Scientist: The target is an ASCH domain-containing protein, and the binder is a nanobody.

Target sequence: MDVWAEVEKLQGKTLKTLAQNKPFDVVLVGTQRVIVRPHVRGVERPIRREAIEDAFGELAMRGELTRSEIQERYSNFNPAYVAAILAALPGVTYSLNPIRLRHQAAR

Starting nanobody: QVQLVETGGGLVQPGGSLRLSCTASGFTISGKYMTWYRQAPGKQRELVAVIIPSGDYSNYTDSVRGRFTISRDNTKNMVYLQMNSLKPEDTAVYYCNVYGGDSWGQGTQVTVSS

Backbone model:
């Protein structure tokens, strides 16, 4: 899977945060970042490409990744949006309490 | 045709080192997450290491962390595994692949024997 190519397919779509279902737009996917805009506050937030790619690297290696681990290791300020973006990728699932992403490569 | 060719395996004493190479053909590794797996006799194939497309981030299974290093050269379409401080439990056939890929090479045998 080409993770960034799949993230690029999200441009122009509305996603929701995983626990609270708060809507946000994926405004622009550039070569170095994705811009999201929450519906409630409307302030655009840049998310660096490496935050998403590195987090997916850990998800791929371990088969799972929590929102808390995303916050600690990959995106201190935007963990909910990173988690939702990752959950929108092919084959990624999640559970709640806590938010935990899962992925296993297709066979 | 997608092909992955692993080389660099061999017989080594505990504490020794080996460097494995993976040559990909029929596709470009650029943009792809690349992996090393290993399979010991009678066991399921296990993921050992992963590296992101840029090469700037890698991760490992706990039993090899700090001893093994995955790297890539996108211009040569190659992936590497530097294996240091080898232990008998590292004995396996090692395979590279694209994360999620279902085309496998023959692998390269690594045997760590006292």
């Amino acid at each position: 899977m080409d993770v960034w190519a799949e993230v690029e397919k999200l441009q122009g779509k509305t996603l929701k945060t995983l626990a609270q279902n708060k809507p946000f737009d994926v405004v622009l996917v550039g070569t170095q970042r994705v811009i999201v805009r929450p519906h409630v506050r409307g302030v655009e937030r840049p998310i660096r490409r490496e935050a998403i790619e590195d987090a997916f690297g850990e998800l791929a290696m371990r088969g799972e990744l929590t929102r808390s681990e995303i916050q600690e290791r990959y995106s201190n300020f935007n963990p909910a949006y990173v988690a939702a973006i990752l959950a929108a990728l092919p084959g990624v699932t999640y559970s709640l309490n806590p938010i935990r992403l899962r992925h296993q490569a297709a066979r | 045709q997608v092909q992955l060719v692993e080389t660099g395996g061999g017989l080594v004493q505990p504490g020794g080192s080996l460097r494995l190479s993976c040559t990909a053909s029929g596709f470009t590794i650029s943009g792809k997450y690349m992996t090393w797996y290993r399979q010991a006799p009678g066991k399921q194939r296990e993921l050992v290491a992963v590296i992101i497309p840029s090469g700037d981030y890698s991760n490992y299974t706990d039993s090899v962390r700090g001893r093994f290093t995955i790297s890539r050269d996108n211009t040569k379409n190659m992936v590497y595994l530097q294996m240091n401080s080898l232990k008998p439990e590292d004995t396996a056939v090692y395979y590279c692949n694209v994360y999620g890929g279902d085309s496998w090479g023959q692998g390269t045998q690594v045997t760590v024997s006292s």

Where is the site?

Colleague: Numbering each chain sequentially, it centres on the target's helical stretch from E53 to M61, along with V3, Y74 and loops at both ends of the chain. Every structure and every verdict on binding here comes from prediction, not measurement. The starting nanobody is our first working design.

Scientist: The binder's G100, in CDR3, only grazes target A105 and A106. What does G100F do to binding?

Colleague: Predicted binding suffers badly. The mutant has no reliable pose, so its contacts are unknown. Perhaps a ring cannot fit beside the target's tail.

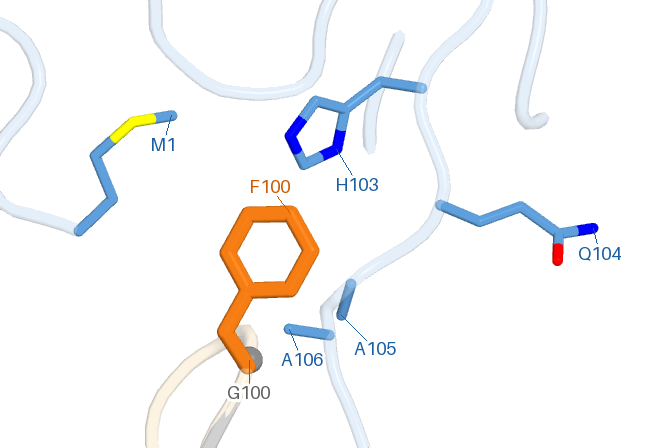
G100F overlaid on the earlier pose near target M1 and H103 to A106, with the old side chain gray, the new one orange and target residues blue. Only one of the repeated predictions is pictured each time, with dashes for its possible hydrogen bonds; the text follows the consensus of the predictions, so the two can differ.

Scientist: In CDR2, I52 rests against target E53. Does I52T tighten or loosen binding?

Colleague: It loosens it, by the look of the prediction. Threonine only brushes target E53 and D54, probably because it is too short to reproduce isoleucine's packing.

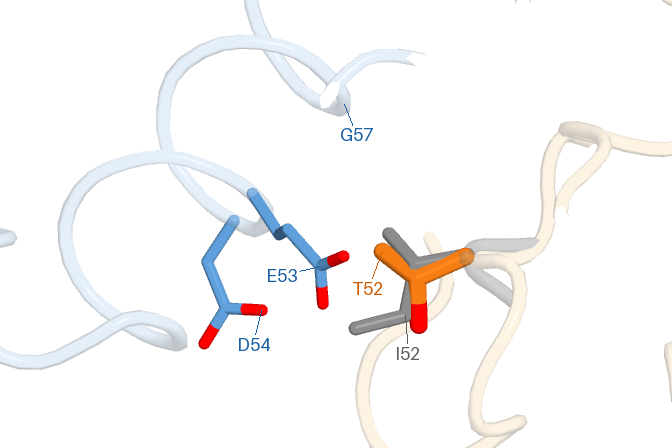
I52T beside target E53, D54 and G57.

Scientist: V50, also in CDR2, lies against target M61. Is V50F likely to strengthen binding?

Colleague: No, it is expected to weaken it greatly, and no convincing complex emerges. Binder L47 and N59 also meet that methionine, so there may be little room for a ring.

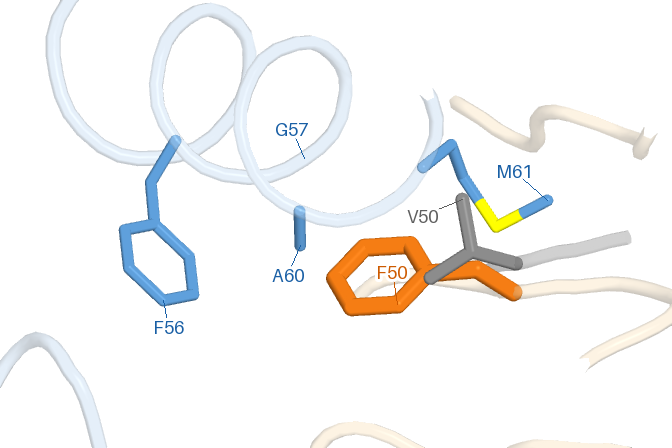
V50F with target F56, G57, A60 and M61.

Scientist: Back to binder I52, against target E53. Does I52N improve affinity?

Colleague: No, computed affinity drops sharply, leaving the pose uncertain. Both polar swaps do worse, which suggests that isoleucine's hydrocarbon bulk suits the nonpolar stem of the glutamate.

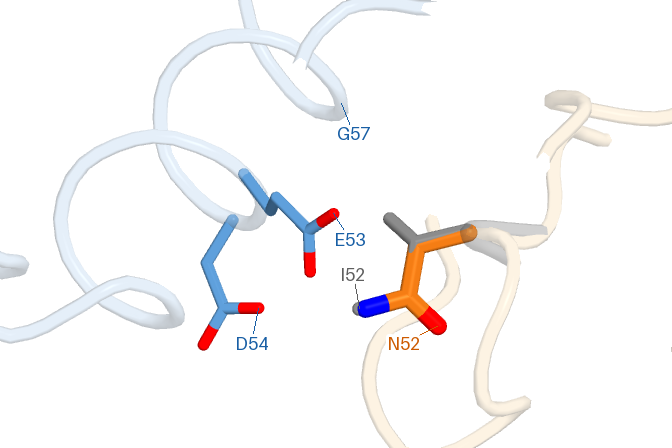
I52N overlaid on the earlier pose, near target E53, D54 and G57.

Scientist: Y33 in CDR1 contacts target V3, E53, F56 and G57, and hydrogen-bonds to the E53 backbone. Would Y33W make a poorer binder?

Colleague: Yes, a far poorer one in the model, with no dependable placement. Tryptophan is larger and lacks the hydroxyl, so it may spoil both the fit and the bond.

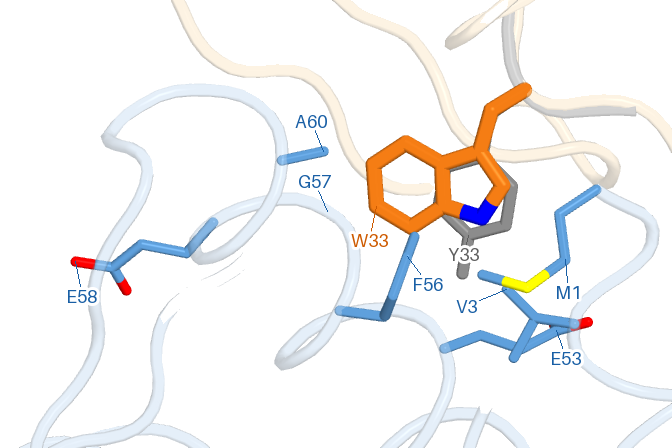
Y33W among target V3, E53, F56 and G57.

Scientist: G31 in CDR1 lightly touches target M1 and D2. How would you characterise G31L?

Colleague: As very unfavourable for predicted binding. There is no trustworthy pose to inspect, but a greasy side chain may be a poor neighbour for the target's charged D2.

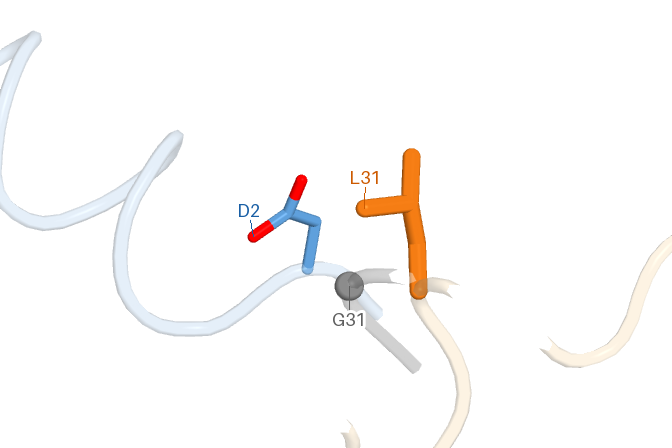
G31L next to target D2.

Scientist: Y99 in CDR3 sits against target F56, A60, H103 and A105, with a hydrogen bond to H103. Is binding tighter or looser with Y99I?

Colleague: Much looser, as modelled, and the nanobody finds no clear position. Isoleucine has neither the flat ring nor the hydroxyl, so it probably cannot bridge the target's helix and tail.

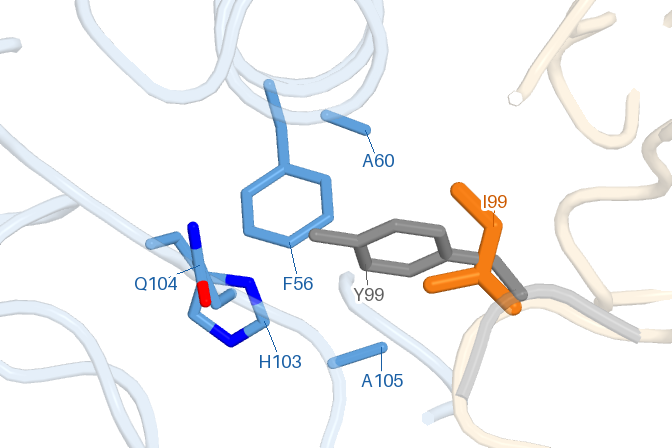
Y99I overlaid on the earlier pose, near target F56, A60, H103 and A105.

Scientist: Is Y33M likely to strengthen binding, replacing the tyrosine that bonds to the target's E53 backbone?

Colleague: No, the prediction is much weaker binding, with the contacts unresolved. Methionine is flexible and hydrophobic, but that seems no substitute for a rigid ring carrying a hydrogen-bond donor.

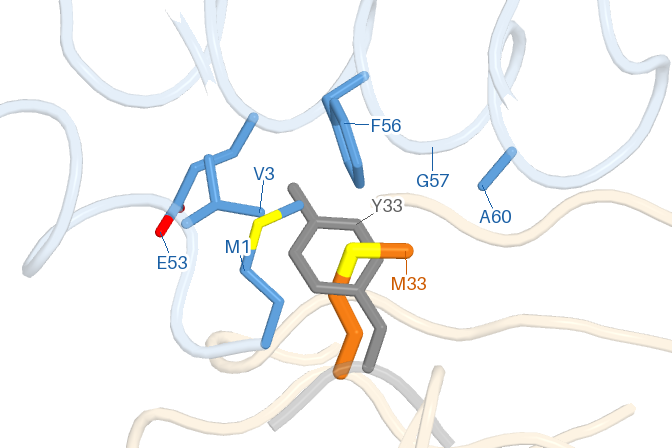
Y33M among target V3, E53, F56 and G57.

Scientist: Y99A removes the binder's ring from target F56, A60, H103 and A105. Does affinity improve?

Colleague: No, predicted affinity falls steeply. No pose is credible, and a lone methyl group presumably leaves most of that surface uncovered.

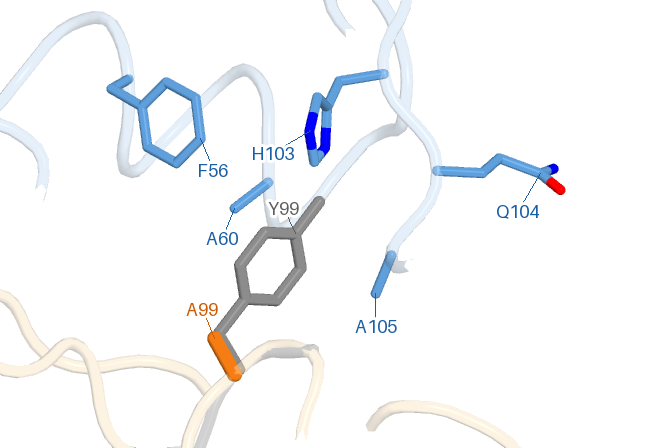
Y99A overlaid on the earlier pose, near target F56, A60, H103 and A105.

Scientist: Suppose we have G31D, where the glycine skims target M1 and D2. Is that a poorer binder?

Colleague: No, it is predicted to be about as good. The aspartate packs against target D2 but puts two negative charges close together, and the effects may cancel. The working design is still the starting sequence.

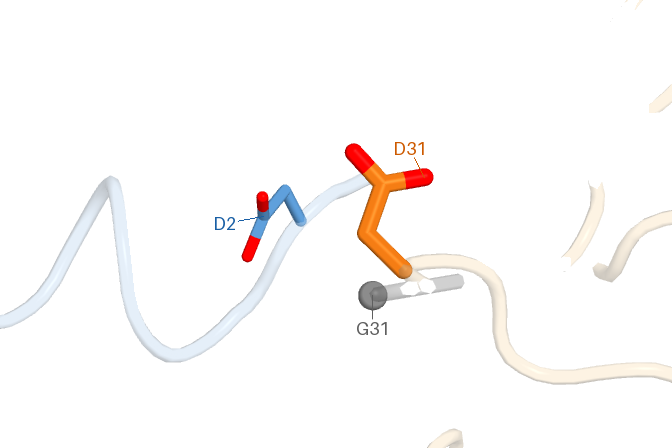
G31D next to target D2.

Scientist: Binder Y99 offers target H103 both packing and a hydrogen bond. What is the effect of Y99F?

Colleague: Modelled binding suffers severely, with no settled pose. This swap removes only the hydroxyl, so the bond to H103 looks important. All three replacements here lack that group.

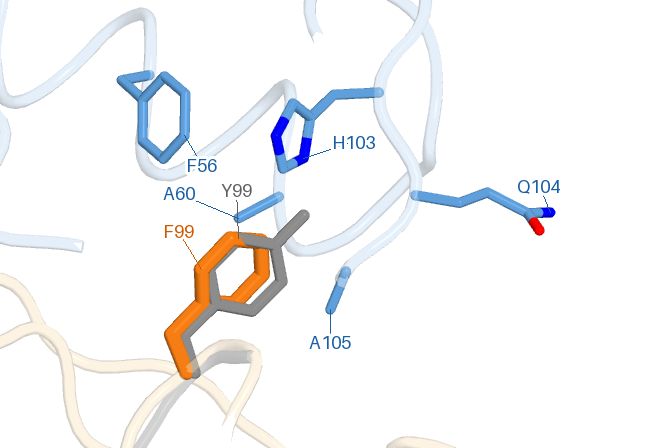
Y99F overlaid on the earlier pose, near target F56, A60, H103 and A105.

Scientist: With G100I, at the glycine grazing target A105 and A106, does binding tighten or loosen?

Colleague: It loosens greatly in the prediction, and the arrangement is again uncertain. As with phenylalanine, the bulk may not fit, or CDR3 may need glycine's backbone freedom.

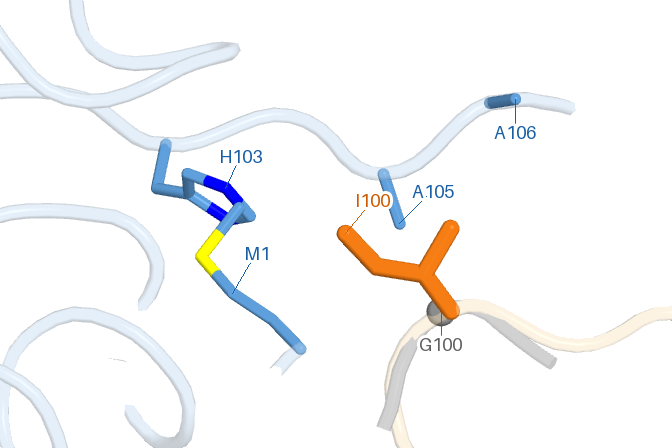
G100I with target M1, H103, A105 and A106.

Scientist: D102 in CDR3 just reaches target R107. Is D102F likely to help?

Colleague: No, it is expected to weaken binding considerably, and it gives no reliable complex. Losing an attraction to the arginine could matter, though so slight a contact hardly explains so large a loss.

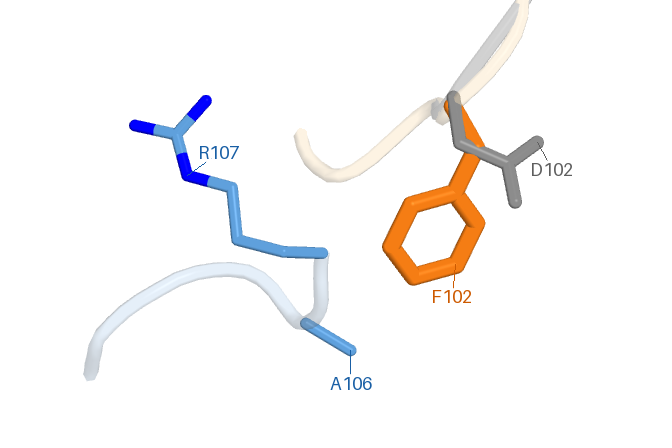
D102F overlaid on the earlier pose, near target A106 and R107.

Scientist: The binder's D56, in CDR2, has no lasting contact with the target. Does D56S improve affinity?

Colleague: Yes, predicted affinity improves, and D56S joins the working design. Serine makes no consistent contact either, so contacts don't explain the gain. Removing a negative charge might ease repulsion from the target's acidic E53, D54 and E58.

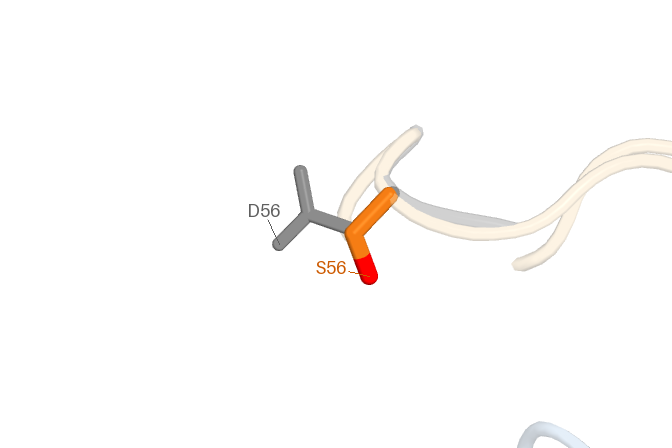
D56S, with no target residue close enough to be drawn.

Scientist: Suppose we add Y33I to that, where tyrosine still meets target V3, E53, F56 and G57. Does the binder become poorer?

Colleague: Yes, far poorer by prediction, with no well-defined pose. Like tryptophan and methionine, isoleucine probably cannot match tyrosine's shape and its bond to the target's backbone. The working design keeps Y33.

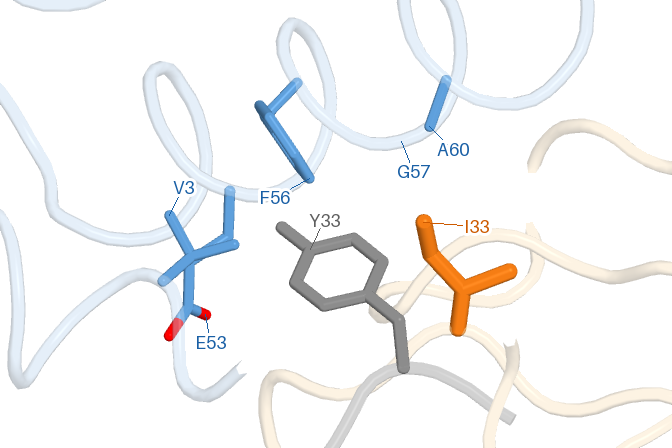
Y33I among target V3, E53, F56, G57 and A60.

Scientist: In the working design, G31 makes only a glancing contact with target D2. How does G31N affect binding?

Colleague: Favourably: computed binding improves, and the swap is kept. Asparagine packs against target D2 and hydrogen-bonds to it, while binder Y57 gains a hydrogen bond to the target's E58 backbone. The neutral amide probably offers aspartate's fit without the repulsion, plus a donor that leucine lacks.

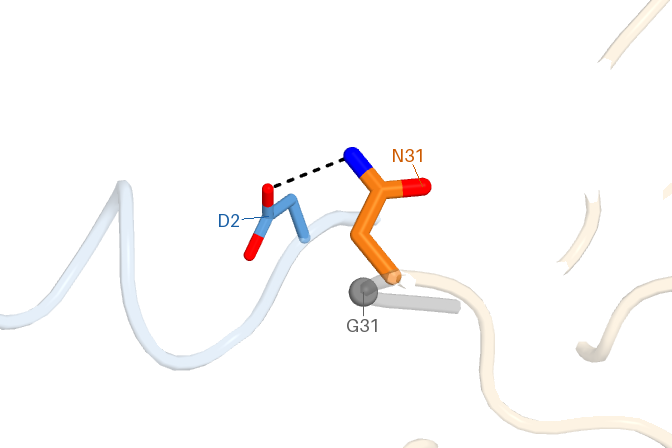
G31N next to target D2.

Scientist: Which design is best overall?

Colleague: The one carrying D56S and G31N. It is predicted to bind far better than the start, and its interface is modelled with confidence.

Final nanobody: QVQLVETGGGLVQPGGSLRLSCTASGFTISNKYMTWYRQAPGKQRELVAVIIPSGSYSNYTDSVRGRFTISRDNTKNMVYLQMNSLKPEDTAVYYCNVYGGDSWGQGTQVTVSS

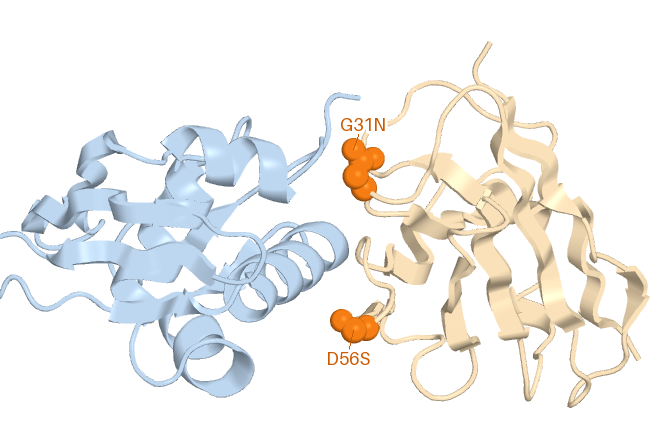
The whole final complex, with the target pale blue, the binder pale orange and the side chains from G31N and D56S as orange spheres.

Scientist: So what does this target want from a binder?

Colleague: The predictions favour tyrosines that both pack and hydrogen-bond: binder Y33 to the target's E53 backbone, and Y99 to its H103. Binder Y57 does likewise with target Y74 and the E58 backbone, though no mutant tests it. Around them, they favour modest hydrophobic side chains, with binder I52 on target E53 and V50 on target M61, flanked by binder L47 and N59.

At the binder's edges, they favour a neutral amide at 31, facing target D2, and serine over aspartate at 56, while G100 and D102 are best retained. They argue against replacing Y33 or Y99, putting small polar residues at 52, or adding hydrophobic bulk at 31, 50, 100 or 102.